The target was DUF2007 domain-containing protein: MNSKYTRIFSGSFILAQTIENQLKEIGIIPVIKDDSESGRLAGFGSAIQGNQEIYVHADELATAQSIVQKVIGY

The starting antibody Fv, numbered sequentially along each chain, was: VH: QVQLQESGPGLVKPSQTLSLTCSFSGFSLSNSNVIVGWIRQPSGKGLEWLAYIGPFDNPSYNPSLKSRLTISKDTSKNQVSLKITSVTAADTAVYFCARELFMSYAYWGQGTLVTVSS VL: DIQMTQSTSSLSASVGDRVTITCRASQRIGKSLAWYQQKPGKAVKLLIYYTSKLQSGVPSRFSGSGSGTDYTLTISSLQQEDFATYFCQQDLSTPFTFGQGTKLEIK

Computed backbone of the complex, before any changes:
Amino acid sequence: MNSKYTRIFSGSFILAQTIENQLKEIGIIPVIKDDSESGRLAGFGSAIQGNQEIYVHADELATAQSIVQKVIGY
Amino acid sequence: QVQLQESGPGLVKPSQTLSLTCSFSGFSLSNSNVIVGWIRQPSGKGLEWLAYIGPFDNPSYNPSLKSRLTISKDTSKNQVSLKITSVTAADTAVYFCARELFMSYAYWGQGTLVTVSS
Amino acid sequence: DIQMTQSTSSLSASVGDRVTITCRASQRIGKSLAWYQQKPGKAVKLLIYYTSKLQSGVPSRFSGSGSGTDYTLTISSLQQEDFATYFCQQDLSTPFTFGQGTKLEIK
């Protein structure tokens, strides 16, 4: 149970990839979850990515939220 | 290889609109990871952040100037523009554009002087 | 708005000296602190990002540290080309404010 992780983003794969890349550039390693009903989470073949959720540790929250704001504007 | 160059009018009369353009080489604004900002420096003074435009055309403005600022991106020309309306002598400065990397402005132009004078 | 204060506007030093420049934020900014170098007639140069990470191409004699509200830039052995004005900037929240600068002059 890791209650110290907070969701900072939920949305498209393209936005999530941009956010993830910028987080990693400064050494923040996020947890990415694919919350797609249509994505077939079984790992069978390539599927279209569904909604992406990004979580970061509470200690990195303020910085991560600043990065999210620059990418998506809120 | 990455280079930014500001272009501006040099001289602008009070109450008019100041228009600036930042042109880029060594990378493309069509890249979804690019964030560009504008910073100014009045003569002998410090640096003042004005605005950025995010990779998906989302702007943000310094609230002390927000009502007068407009930042925009033209990916076909590989340019970012800044407009400042209703200028006064307080807007006289060297204007820099800069590209963000790692949260910080990693690449800067050389700056362009704009003087507001009647 | 987060104010950034560089209490020293000018420092005199000699080549070979260890130089420390300080910067204070009006509220906690975590590690979202950058250092820039400005020389007359030259583009502004990023030295340090995220408090302590060295930008590519910047000599290893430059280092950054700090936490909370107090930050430092250190030049371990000053070189002739390091005489310039140095600015800190917080990049946590807009407006991304700069310190007023510290001019490093030859003694």
């Amino acid at each position: 149970m890791n209650s110290k992780y907070t969701r900072i983003f939920s949305g498209s794969f393209i936005l999530a990839q941009t956010i993830e890349n910028q987080l990693k550039e400064i050494g923040i390693i996020p947890v990415i979850k694919d919350d797609s009903e249509s994505g077939r989470l079984a790992g069978f073949g390539s599927a279209i990515q569904g909604n992406q959720e990004i979580y970061v540790h509470a200690d990195e929250l303020a910085t991560a939220q600043s990065i999210v704001q620059k990418v998506i504007g809120y | 290889q990455v280079q930014l160059q500001e272009s501006g009018p040099g001289l602008v009369k009070p109450s008019q609109t100041l228009s600036l353009t930042c042109s880029f080489s060594g990378f493309s604004l069509s890249n979804s990871n690019v964030i560009v900002g504008w910073i100014r420096q009045p003569s002998g003074k410090g640096l003042e952040w004005l605005a950025y435009i995010g990779p998906f055309d989302n702007p943000s403005y310094n609230p002390s100037l927000k009502s007068r600022l407009t930042i925009s991106k033209d990916t076909s020309k590989n340019q970012v523009s800044l407009k400042i309306t209703s200028v006064t002598a307080a807007d006289t400065a060297v204007y820099f554009c800069a590209r963000e990397l790692f949260m910080s402005y990693a690449y800067w132009g050389q700056g362009t002087l704009v003087t507001v004078s009647s | 708005d987060i104010q950034m204060t560089q209490s020293t506007s000018s420092l005199s030093a000699s080549v070979g000296d260890r130089v420390t420049i300080t910067c204070r934020a009006s509220q906690r900014i975590g590690k979202s602190l950058a250092w820039y170098q400005q020389k007359p007639g030259k583009a502004v140069k990023l030295l340090i990002y995220y408090t302590s990470k060295l930008q590519s191409g910047v000599p290893s004699r430059f280092s950054g540290s700090g936490s909370g509200t107090d930050y430092t830039l250190t030049i371990s052995s000053l070189q002739q080309e390091d005489f310039a004005t140095y600015f800190c900037q917080q990049d946590l929240s807009t407006p991304f404010t700069f310190g007023q600068g510290t001019k490093l002059e030859i003694k």

All structures and outcomes here were computed, not measured.

Relative to the starting design, the first candidate, heavy Ile35 to Gln, heavy Pro55 to Val and light Leu92 to Ser, was predicted to bind far worse. The original residues had rested against target Lys70, Val71 and Ala62, respectively. Making two hydrophobic contacts polar may have hurt, but no reliable bound structure emerged to check that.

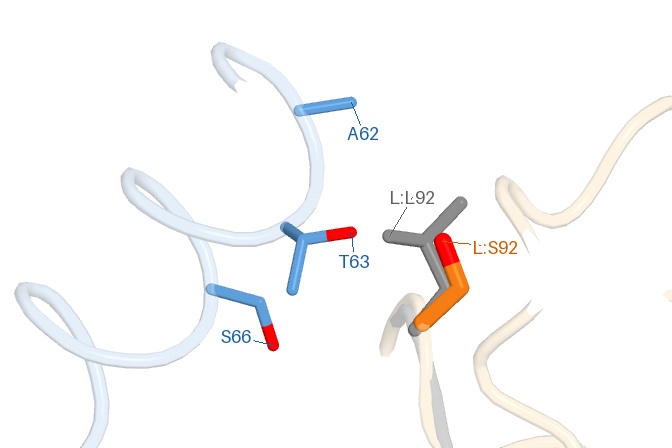
Light Leu92 to Ser is overlaid on the earlier pose near target Ala62, Thr63 and Ser66, with the old side chain gray, the new orange and the target's residues blue. Throughout, dashed lines are the polar contacts of just the one model drawn; the text follows the consensus of the predictions, so the two can differ.

Next came heavy Glu100 to Asp with light Asp91 to Lys. Predicted binding was much weaker, and the pose was uncertain. Heavy Glu100 had formed a salt bridge with target Lys70. The shorter Asp may not have reached, while the added Lys could have repelled that same target residue.

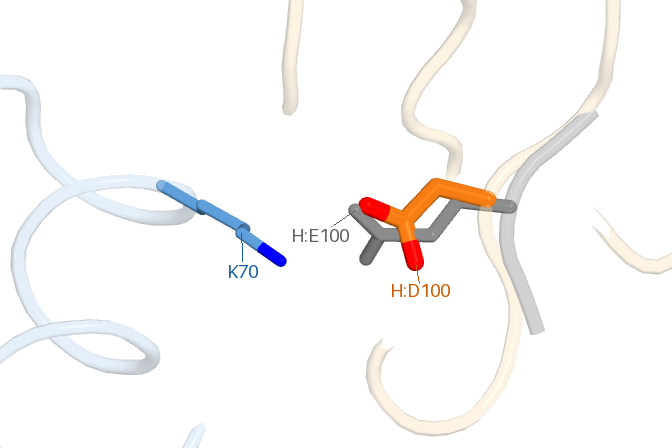
Heavy Glu100 to Asp is overlaid on the earlier pose beside target Lys70.

With heavy Leu101 to Ile, Phe102 to Arg and Met103 to His, predicted binding stayed about level. The Arg kept Phe's contact with target Glu25, while the His exchanged packing against target Ile26, Thr63 and Ile67 for a hydrogen bond to Lys70. Gains and losses may have cancelled, and the start remained the working design.

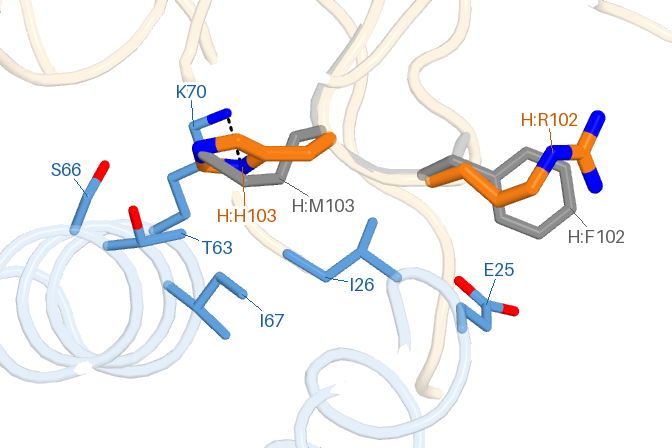
Heavy Met103 to His and Phe102 to Arg appear with target Glu25, Ile26 and Lys70.

Against the working design, heavy Met103 to Val with light Gly30 to Ala and Asp91 to Asn was predicted to bind better. The compact Val still met target Ile26 and Ile67, light Ala30 gained a backbone hydrogen bond with target Thr63, and light Tyr49 joined in against target Ile26. The Asn only grazed target Ser66. The smaller Val may have let the light chain settle closer. All three mutations were kept.

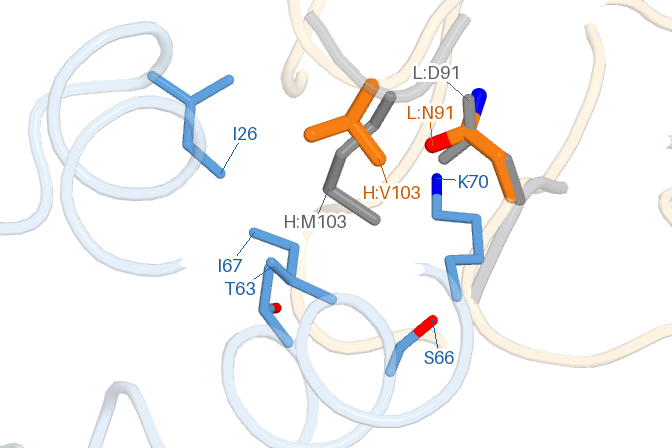
Heavy Met103 to Val and light Asp91 to Asn are shown with target Ile26, Ser66 and Ile67.

Another candidate combined heavy Pro55 to Phe with light Ala30 to Met and Tyr49 to Asn. Its computed binding was far weaker, with no dependable pose. Bulkier residues may have crowded target Val71 and Thr63, and the Asn removed a ring that had covered target Ile26.

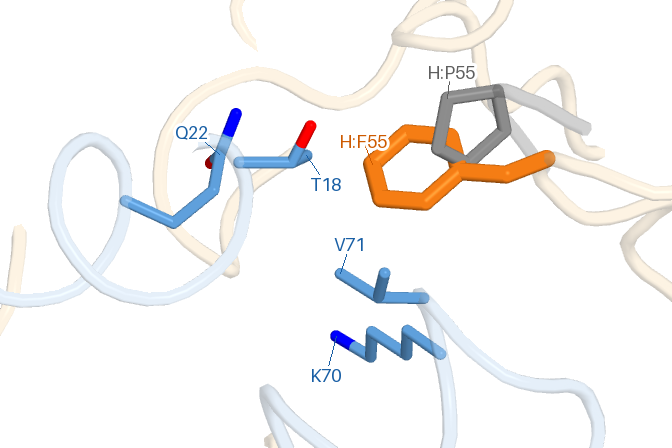
Heavy Pro55 to Phe is shown near target Lys70 and Val71.

When heavy Leu101 to Lys was combined with light Ser32 to Leu and Thr94 to Pro, predicted binding went up. The Lys lay against target Glu25, a plausible charge match. The new Leu replaced a hydrogen bond to target Thr63 with packing, and the Pro reached target Tyr74, as did heavy Tyr52, which also hydrogen-bonded to the target Lys70 backbone. These gains apparently outweighed losses such as heavy Pro55's contact with target Val71, and all three mutations carried forward.

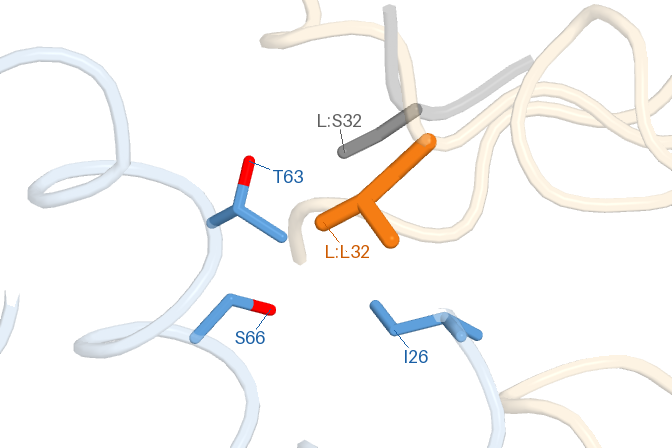
Light Ser32 to Leu is shown beside target Thr63.

Compared with this working design, heavy Tyr52 to Trp, heavy Val103 to Ala and light Ala30 to Lys were expected to bind far worse. The complex could not be modelled reliably. Trp may have fitted poorly against target Lys70 and Tyr74, Ala offered target Ile26 and Ile67 less surface, and Lys may have been too long beside target Ala62.

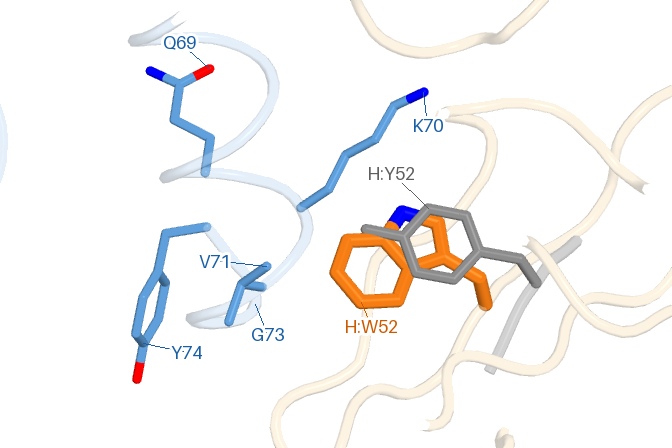
Heavy Tyr52 to Trp appears with target Lys70 and Tyr74.

Light Tyr50 to Glu and Leu92 to Val were evaluated together. Predicted binding was much weaker, without a trustworthy pose. The Tyr had covered target Ile26 and Thr63, so putting a charge on that largely nonpolar surface was a plausible penalty, though the Val could also have contributed.

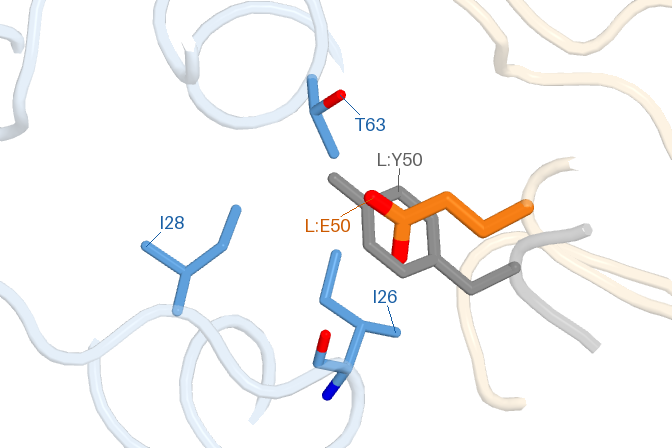
Light Tyr50 to Glu is shown with target Ile26, Ile28 and Thr63.

With heavy Ile35 to Leu, heavy Tyr52 to Phe and light Tyr50 to Leu, modelled binding went down. Both heavy residues still touched target Lys70, but Phe, lacking the hydroxyl, lost the hydrogen bond to its backbone. Light Leu50 held target Ile26 but not Thr63. A new salt bridge from heavy Lys101 to target Glu25 apparently did not compensate.

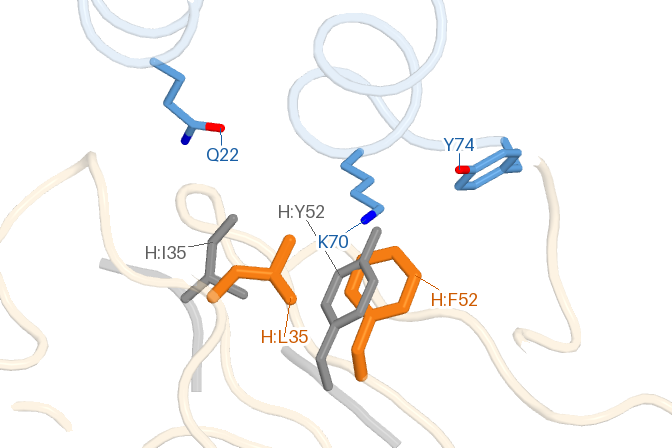
Heavy Tyr52 to Phe and Ile35 to Leu appear with target Lys70 and Tyr74.

Relative to the working design, heavy Ser32 to Asn with light Leu92 to Phe was predicted to bind better. The Asn turned a glancing contact with target Thr18 into a backbone hydrogen bond. The Phe retained the backbone hydrogen bond with target Ser66 and added packing there. Either could have offset the reduced packing around target Lys70, and both were kept.

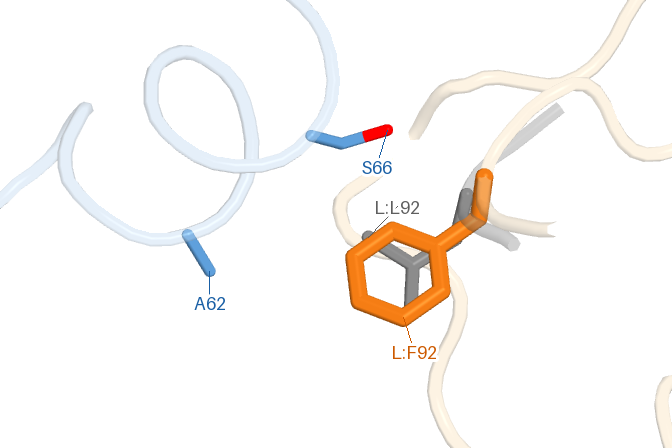
Light Leu92 to Phe is shown beside target Ala62 and Ser66.

The next candidate carried heavy Asn58 to Arg and light Tyr50 to Val. It was predicted to bind more weakly. The longer Arg kept the bond to the target Val71 backbone and also reached Ile72, but heavy Asn32 and Tyr52 lost their hydrogen bonds. The Val, like Leu before it, missed target Thr63. The extra reach seemingly did not repay those losses.

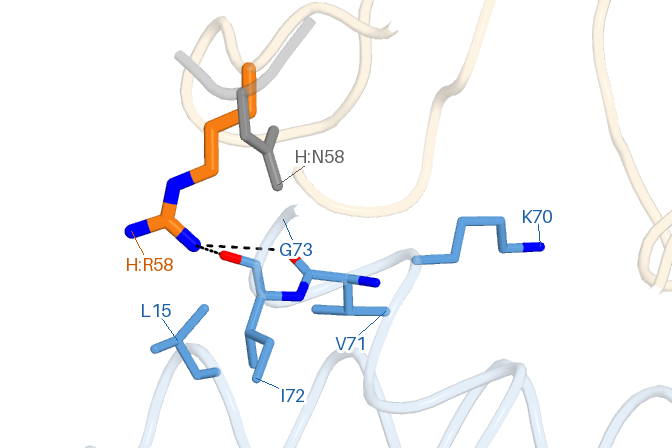
Heavy Asn58 to Arg appears with target Val71 and Ile72.

With heavy Val103 to Asn, light Ala30 to Gly and light Phe92 to Leu, computed binding fell. The polar Asn only brushed target Ile26 and Ile67, where Val had fitted snugly. Both light positions kept their backbone hydrogen bonds but gave up packing against target Ala62, Thr63 and Ser66, suggesting that side-chain coverage mattered too.

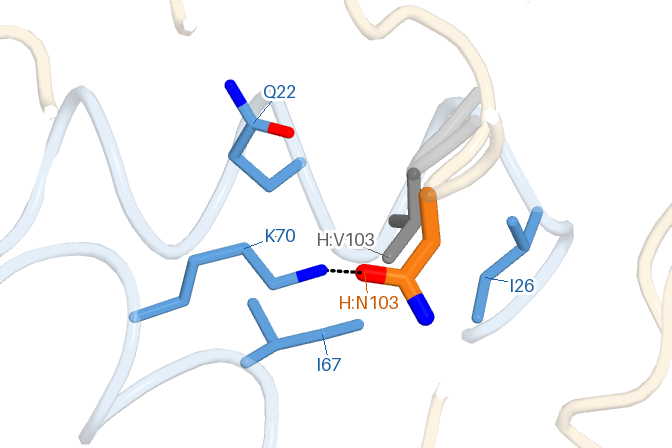
Heavy Val103 to Asn is shown near target Ile26 and Ile67.

Against the working design, heavy Lys101 to Ile, heavy Val103 to Pro and light Ala30 to Gly were predicted to bind far worse. The Ile let go of target Glu25, the Pro left target Ile26 and Ile67, and the Gly scarcely met target Thr63. Contacts with target Ile14, Thr18 and Asn21 also disappeared, perhaps because proline's constrained backbone reshaped the loop and shifted the binder.

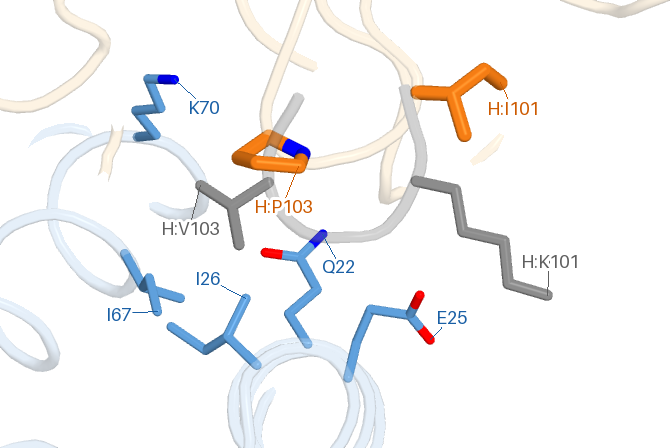
Heavy Val103 to Pro and Lys101 to Ile appear with target Glu25, Ile26 and Ile67.

Heavy Asn32 to His, heavy Asn58 to His and light Tyr50 to Gly were evaluated next. Expected binding was far weaker. The histidines lost the hydrogen bonds with target Thr18 and Val71, although heavy His32 found target Ile14. The Gly left no side chain to cover target Ile26 and Thr63. Any of these losses could have contributed.

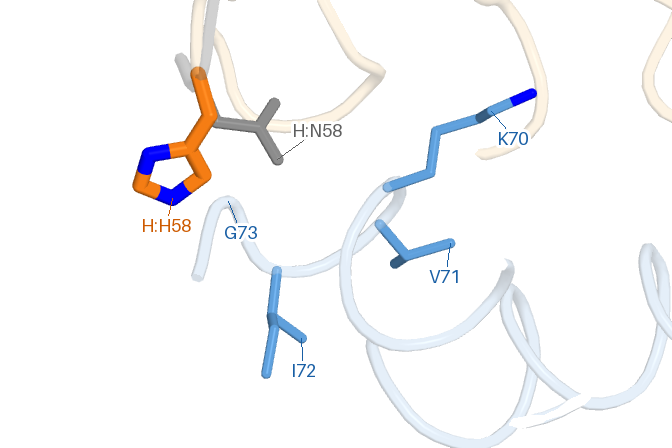
Heavy Asn58 to His is shown with target Val71 and Ile72.

When heavy Val103 to Leu joined light Phe92 to Leu and Phe96 to Tyr, predicted binding dropped. Heavy Leu103 still met target Ile26 and Ile67, and light Tyr96 gained packing against target Lys70. Light Leu92 traded packing at target Ser66 for Ala62, and heavy Tyr52 lost its hydrogen bond. These mixed changes offered no clear cause.

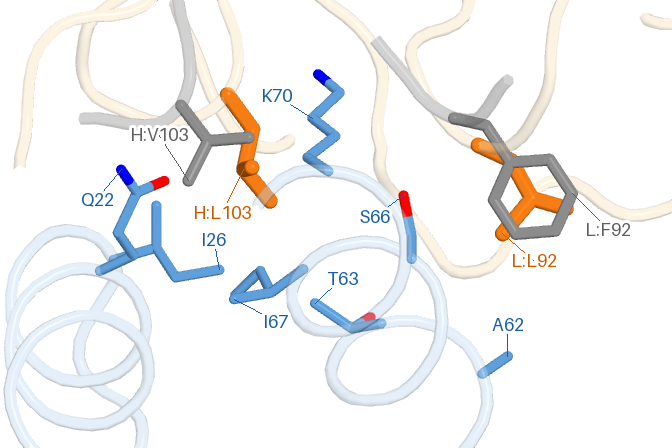
Heavy Val103 to Leu and light Phe92 to Leu appear with target Ile26, Ala62, Ser66 and Ile67.

Relative to the working design, light Ala30 to Gly, Thr51 to Ala and Phe92 to Leu were predicted to bind worse. Light position 51 had no stable target contact either way. The likelier costs were lost packing from light Ala30 and Phe92 around target Thr63 and Ser66, along with heavy Tyr52's hydrogen bond and light Pro94's contact with target Tyr74.

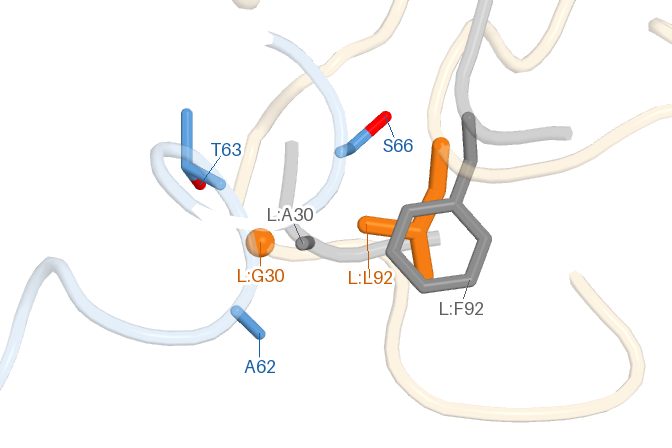
Light Phe92 to Leu and Ala30 to Gly are shown with target Ala62, Thr63 and Ser66.

The best design overall carried heavy Ser32 to Asn, Leu101 to Lys and Met103 to Val, plus light Gly30 to Ala, Ser32 to Leu, Asp91 to Asn, Leu92 to Phe and Thr94 to Pro. It had a confidently modelled interface and was predicted to bind far better than the start.

Its sequence was: VH: QVQLQESGPGLVKPSQTLSLTCSFSGFSLSNNNVIVGWIRQPSGKGLEWLAYIGPFDNPSYNPSLKSRLTISKDTSKNQVSLKITSVTAADTAVYFCAREKFVSYAYWGQGTLVTVSS VL: DIQMTQSTSSLSASVGDRVTITCRASQRIAKLLAWYQQKPGKAVKLLIYYTSKLQSGVPSRFSGSGSGTDYTLTISSLQQEDFATYFCQQNFSPPFTFGQGTKLEIK

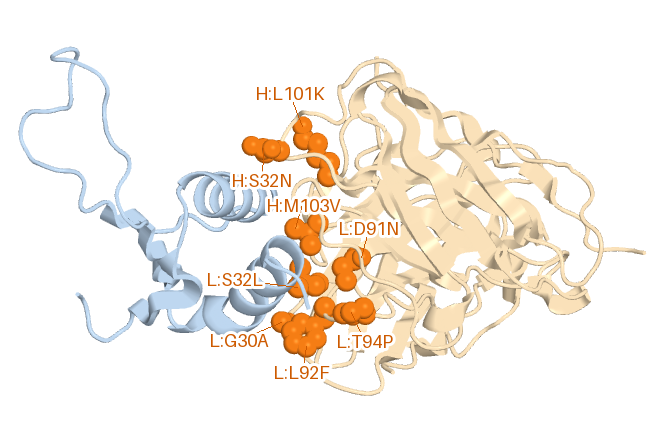
The whole final complex shows the target in pale blue and the binder in pale orange, with side chains that differ from the start as orange spheres.

Because mutations always came in groups, the preferences at single positions were inferences. At target Ile26 and Ile67, the predictions favored a compact hydrophobe, Val, at heavy 103, with light Tyr50 spanning target Ile26 and Thr63. Around target Lys70, they favored heavy Glu100 for the salt bridge, heavy Ile35 for packing and heavy Tyr52 for both its ring and its hydroxyl. Nonpolar light Ala30, Leu32 and Phe92 suited target Ala62, Thr63 and Ser66, while light Pro94 met target Tyr74 and heavy Lys101 met target Glu25. Heavy Asn32 and Asn58 supplied hydrogen bonds around heavy Phe56, which was never varied and covered target Ile14, Leu15, Thr18 and Val71.

The predictions disfavored combinations that removed the ring at light 50, shrank light Phe92, put Gly or a long side chain at light 30, replaced heavy Tyr52 or Val103, or shortened heavy Glu100 while adding positive charge near target Lys70.